# Substitutions in a minibinder against an HTH iclR-type domain-containing protein

The target is an HTH iclR-type domain-containing protein from Lachnospiraceae.

Target sequence: MELNRTDYIILKLLKKKKCTSFFEGMTLQEIMDVTQTTRPTTYRKMMNMKEMGYVEKGCKSIQADTFYLLDKGINFIERKGEVEHD

Starting binder sequence: NKEQEEIIREVMKVVDEMAELGIISEKTKEQIFSFLKENADASSDEFENALKIISEFLKKVLKRAQ

All structures and effects on binding described here are computed predictions, with no laboratory measurement behind them.

## 1. Ile53Val

Ile53Val, in helix 3 of the binder, is expected to leave affinity about the same as in the starting design, which serves as the baseline. Valine is one carbon smaller than isoleucine but still rests against target Phe22 and Phe23, so the extra carbon appears to add little. Ile53 is retained.

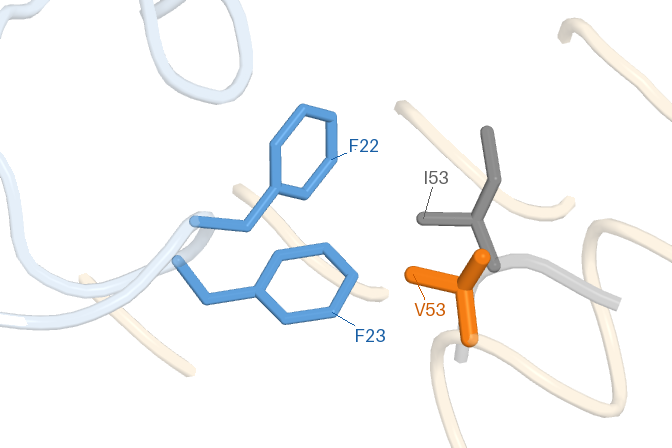
Ile53Val beside target Phe22 and Phe23, with the old side chain in gray, the new one in orange and target residues in blue. In every panel, a dashed line is a polar contact in that particular model; the description keeps to bonds found in a majority of the models.

## 2. Phe57Leu

The helix 3 substitution Phe57Leu is expected to reduce affinity. In the baseline, the phenylalanine lies against target Ser21, Phe23 and Glu24, whereas the variant cannot be placed reliably on the target. Leucine is also hydrophobic, which suggests that the size or flat face of the ring matters here. The baseline keeps Phe57.

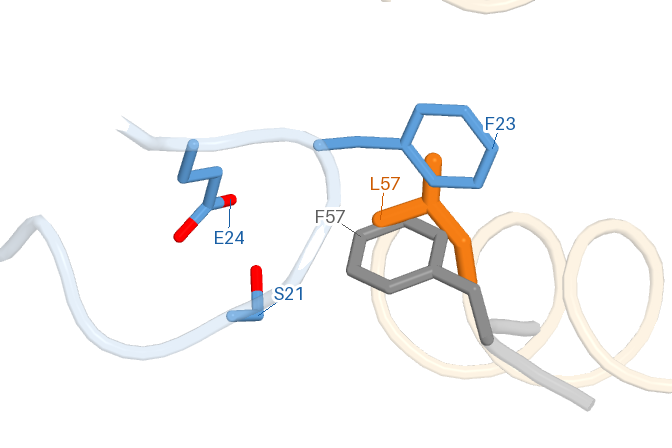
Phe57Leu with target Ser21, Phe23 and Glu24.

## 3. Ile32Lys/Phe57Ile

Combining substitutions in helices 2 and 3, Ile32Lys/Phe57Ile is predicted to reduce affinity and is discarded. Both original residues touch target Phe23, and the variant has no dependable binding geometry. Lysine brings a charge to a nonpolar contact, while isoleucine removes the ring at binder position 57. Either could be responsible.

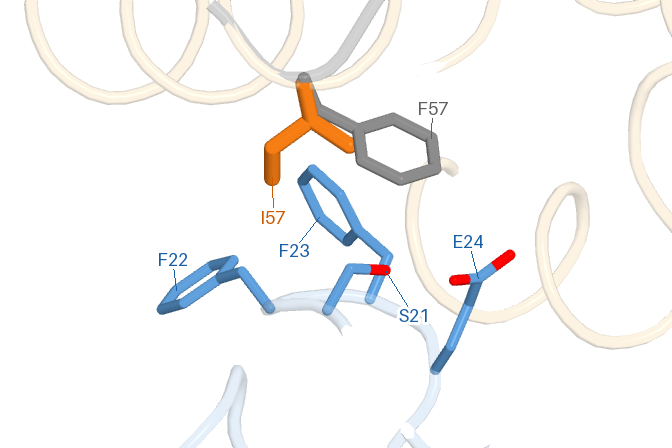
Phe57Ile, with the variant overlaid on the baseline pose, near target Ser21, Phe22, Phe23 and Glu24.

## 4. Ile32Leu/Arg64Asn

Reduced affinity is expected for Ile32Leu/Arg64Asn, so the baseline stands. Binder Ile32 normally contacts target Phe23, and Arg64 in helix 3 forms a salt bridge with target Glu24. Leucine shifts the branch point of the side chain, and the short, neutral asparagine cannot form an ion pair. The variant's placement is uncertain, and the two effects cannot be separated.

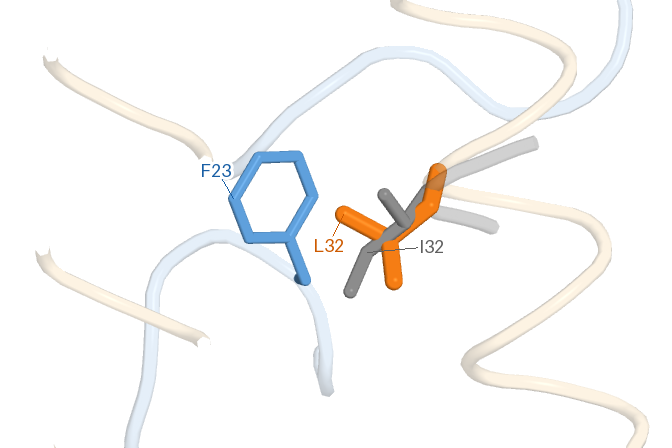
Ile32Leu next to target Phe23.

## 5. Phe35Gln

In helix 2, Phe35Gln is expected to reduce affinity. The baseline ring sits against target Phe22, Phe23 and Cys59, a largely nonpolar patch, and no well-defined complex emerges with glutamine. A flexible polar amide is probably a poor replacement for a ring on this surface. The substitution is dropped.

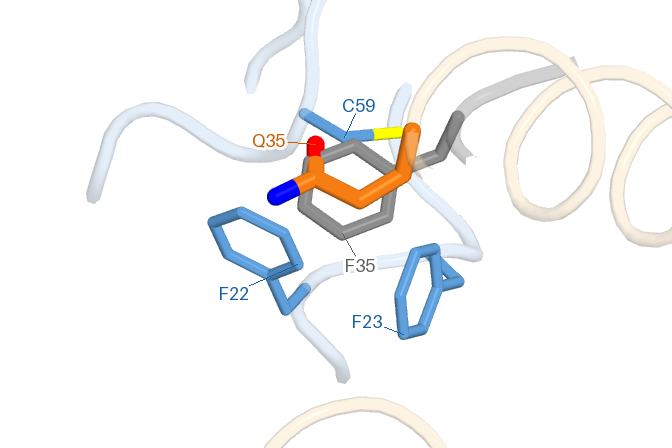
Phe35Gln with target Phe22, Phe23 and Cys59.

## 6. Ile32Val/Phe57Val

The variant Ile32Val/Phe57Val is predicted to reduce affinity and is not kept. It shrinks side chains that meet target Phe23 from helices 2 and 3, and its bound arrangement is unresolved. Both positions remain hydrophobic, so poorer coverage of the target ring is a plausible cause, although neither substitution is tested alone.

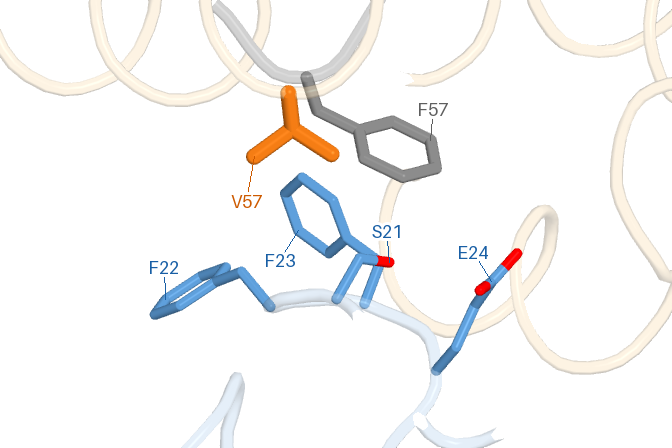
Phe57Val with target Ser21, Phe22, Phe23 and Glu24.

## 7. Glu5Ile

Glu5Ile, in helix 1, leaves predicted affinity essentially unchanged. Neither glutamate nor isoleucine makes a persistent contact with the target, which may explain why exchanging a charge for a hydrophobic group matters so little. Glu5 stays.

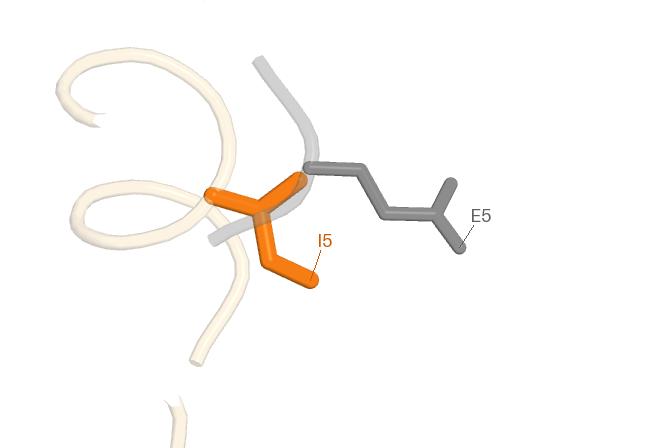
Glu5Ile, with no target residue close enough to be drawn.

## 8. Phe35Ala

Truncating the side chain with Phe35Ala is expected to reduce affinity. A methyl group is unlikely to span the surface that phenylalanine covers on target Phe22, Phe23 and Cys59, and the model finds no convincing fit for the variant. Since alanine is nonpolar, the earlier glutamine result probably reflects more than added polarity. The baseline is unchanged.

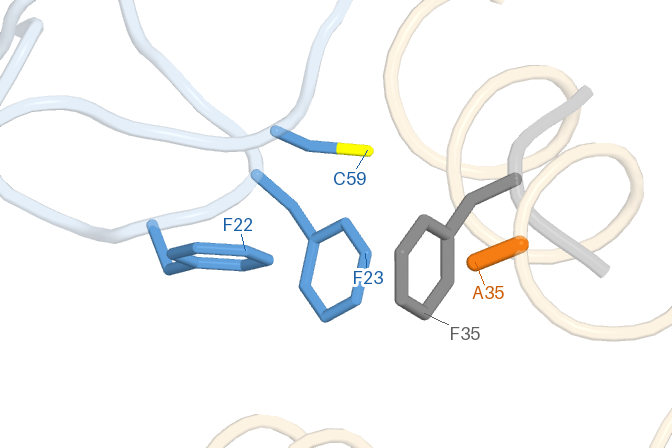
Phe35Ala beside target Phe22, Phe23 and Cys59.

## 9. Phe57Met

Phe57Met is predicted to reduce affinity and is set aside. The ring's contacts with target Ser21, Phe23 and Glu24 give way to an ill-defined binding mode. Methionine is long and adaptable, yet like leucine it does not stand in for phenylalanine. An aromatic preference would explain both results and is consistent with the double variants carrying isoleucine or valine here.

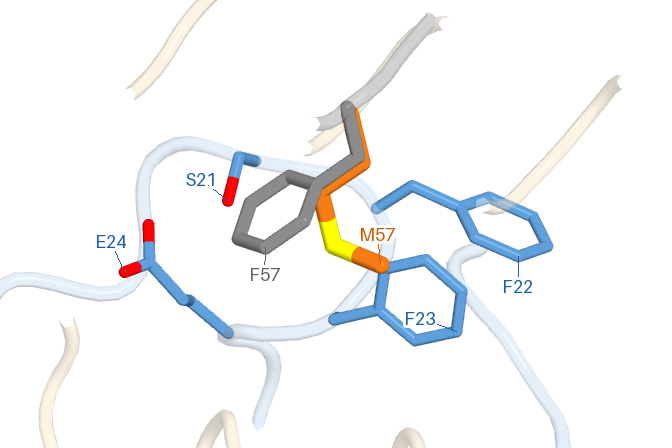
Phe57Met superimposed on the baseline pose, with target Ser21, Phe22, Phe23 and Glu24.

## 10. Phe35Ile

With Phe35Ile, a reduction in affinity is expected. Isoleucine offers more hydrophobic bulk than alanine for the patch at target Phe22, Phe23 and Cys59, but this variant also lacks a trustworthy position on the target. Glutamine, alanine and isoleucine all remove the ring, suggesting that the target's phenylalanines favor an aromatic partner. The substitution is not adopted.

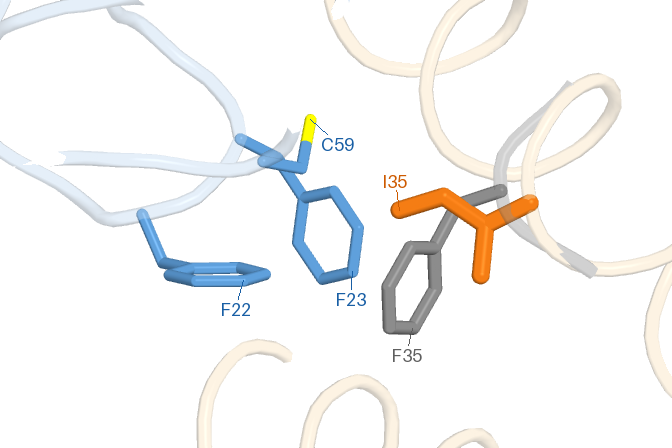
Phe35Ile overlaid on the baseline pose, with target Phe22, Phe23 and Cys59.

## 11. Gln31Asn

Gln31Asn, in helix 2, is expected to enhance affinity. Glutamine lies against target Ser61 and hydrogen bonds to it. Asparagine, shorter by one methylene, instead hydrogen bonds to the backbone of target Phe23 and touches Cys59, while binder Phe35 loses its own Cys59 contact in this model.

The shorter amide has less freedom to lose on binding, and a backbone group is generally a more fixed partner than a serine hydroxyl. Both features may contribute. This variant becomes the baseline.

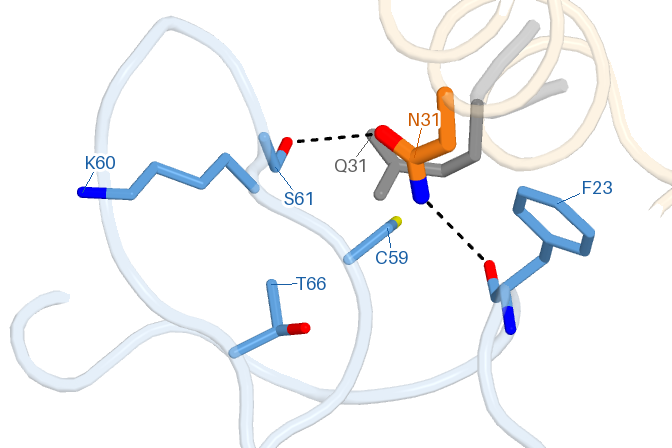
Gln31Asn among target Phe23, Cys59, Lys60, Ser61 and Thr66.

## 12. Lys27Arg

The helix 2 substitution Lys27Arg is expected to enhance affinity greatly over the Asn31 baseline. Lysine forms a salt bridge with target Glu30, and arginine preserves it while also lying against target Met26. Further contacts appear along the helix: binder Thr28 meets target Phe23, binder Asn31 hydrogen bonds to the backbone of target Gly25, and binder Ser34 touches target Ser61.

The charge is the same, so the gain plausibly comes from arginine's reach and broad guanidinium group, which may help seat helix 2 more closely. Arg27 is carried forward with Asn31.

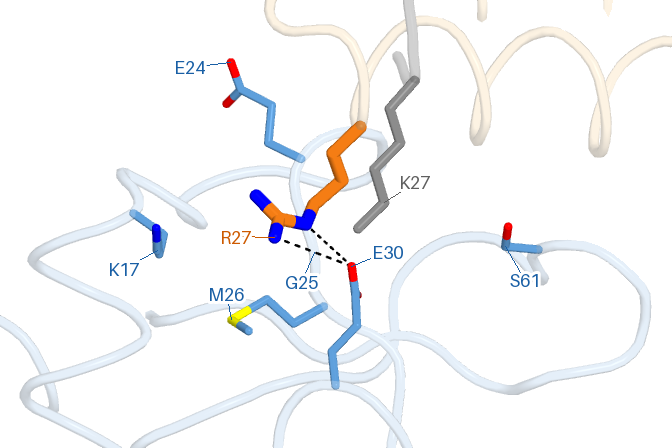
Lys27Arg with target Lys17, Glu24, Gly25, Met26, Glu30 and Ser61.

## 13. Ile54Met

For Ile54Met, in helix 3, no appreciable change in affinity is predicted. Methionine contacts target Phe23 as isoleucine does, and an added contact between binder Thr28 and target Glu24 brings no evident benefit. The position seems to accept either hydrophobic shape. The baseline retains Ile54.

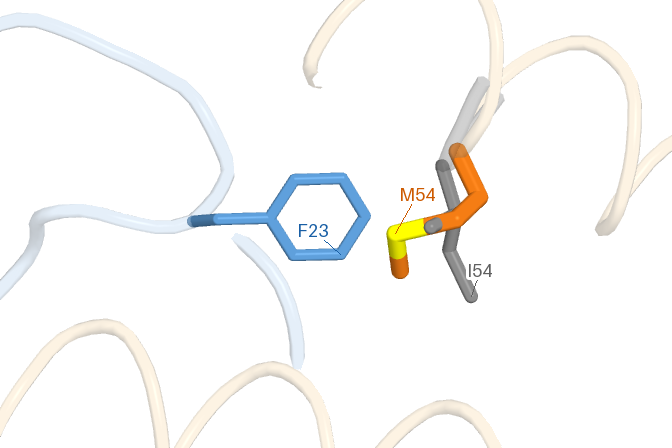
Ile54Met beside target Phe23.

## 14. Glu30Arg/Phe35Tyr

Together, the helix 2 substitutions Glu30Arg/Phe35Tyr are expected to enhance affinity by a large margin. Binder Glu30 only grazes target Ser61. Its arginine replacement forms a salt bridge with the target's own Glu30, hydrogen bonds to target Ser61 and rests against target Ile62. Tyrosine at binder position 35 contacts target Phe22, Phe23 and Cys59, as phenylalanine does in the current baseline.

The charge reversal appears to suit the nearby target carboxylate, while tyrosine preserves the aromatic ring. Although the new contacts belong to arginine, neither substitution is tested alone, so the gain is credited to the pair. Both enter the baseline.

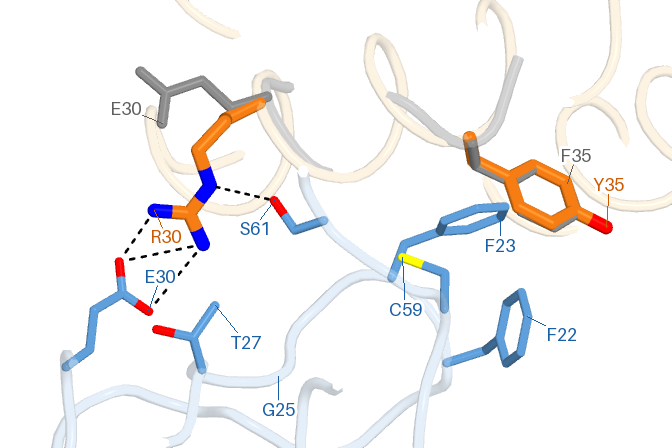
Glu30Arg/Phe35Tyr with target Phe22, Phe23, Gly25, Thr27, Glu30, Cys59 and Ser61.

## 15. Asn31Ser

Asn31Ser is expected to reduce affinity sharply. In the baseline, asparagine hydrogen bonds to target Ser61 and to the backbone of target Phe23 and Gly25, and it lies against Cys59. Serine makes only glancing contact with Phe23 and Cys59.

Neighboring residues are affected too. Binder Arg27 loses its contact with target Met26, and binder Arg30 loses its salt bridge to target Glu30 and its hydrogen bond to Ser61. A contact gained between binder Phe57 and target Ser21 does not compensate. Serine is probably too short to bridge these target loops, a link that may steady the surrounding helix. Asn31 is retained.

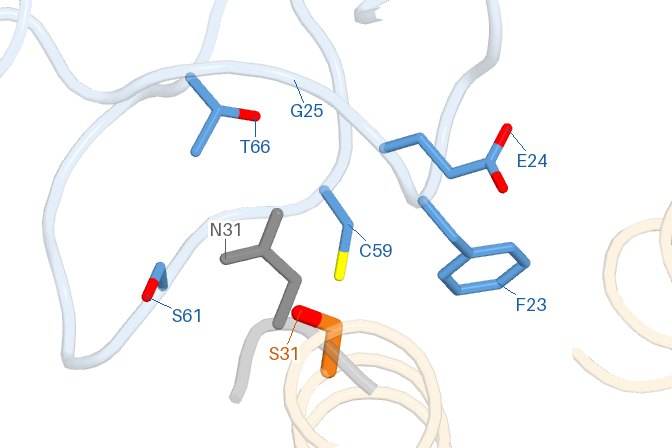
Asn31Ser among target Phe23, Glu24, Gly25, Cys59, Ser61 and Thr66.

## 16. Glu48Gln

Removing a charge from helix 3 with Glu48Gln has little predicted effect on affinity. Neither side chain engages the target consistently, in keeping with the neutral result. The baseline keeps Glu48.

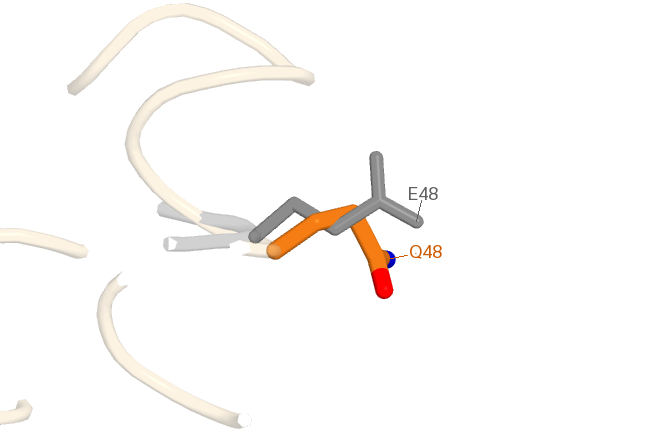
Glu48Gln, with no target residue near enough to show.

## Resulting design and target preferences

The best design overall carries Lys27Arg/Glu30Arg/Gln31Asn/Phe35Tyr. These substitutions are expected to enhance affinity greatly over the starting design, and the interface is modelled with confidence.

Final binder sequence: NKEQEEIIREVMKVVDEMAELGIISERTKRNIFSYLKENADASSDEFENALKIISEFLKKVLKRAQ

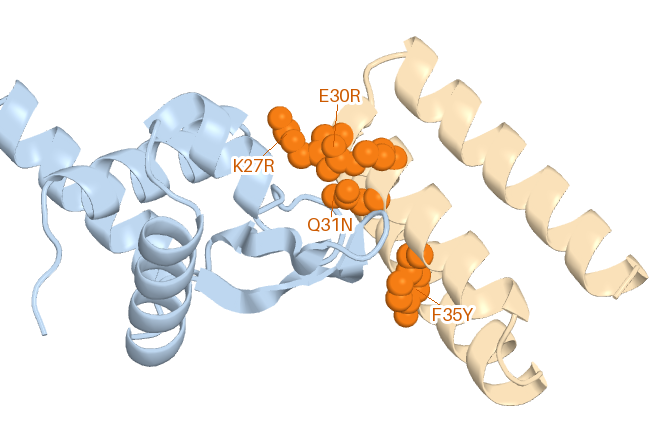
The whole final complex, with the target in pale blue, the binder in pale orange and side chains that differ from the start as orange spheres.

The predictions favor a binder that surrounds target Phe22 and Phe23 with hydrophobic side chains from helices 2 and 3. Aromatic rings are preferred at binder position 35 (phenylalanine or tyrosine) and position 57 (phenylalanine). Binder Thr28, Ile32, Ile53 and Ile54 complete this surface, with valine tolerated at 53 and methionine at 54. Position 32 is changed only in combination, so its own requirements remain uncertain.

Beside this patch, the models favor asparagine at binder position 31, where its amide reaches the target backbone at Phe23 and Gly25. They also favor arginines facing the target's acidic groups: binder Arg30 pairs with target Glu30, and binder Arg64 with target Glu24. Arginine is preferred to lysine at binder position 27, where its steady contact in the final complex is with target Met26.

The predictions argue against nonaromatic residues at binder positions 35 and 57, and against either the shorter serine or the longer glutamine at 31. The substitutions tried away from the interface, at positions 5 and 48, offer no expected gain in affinity.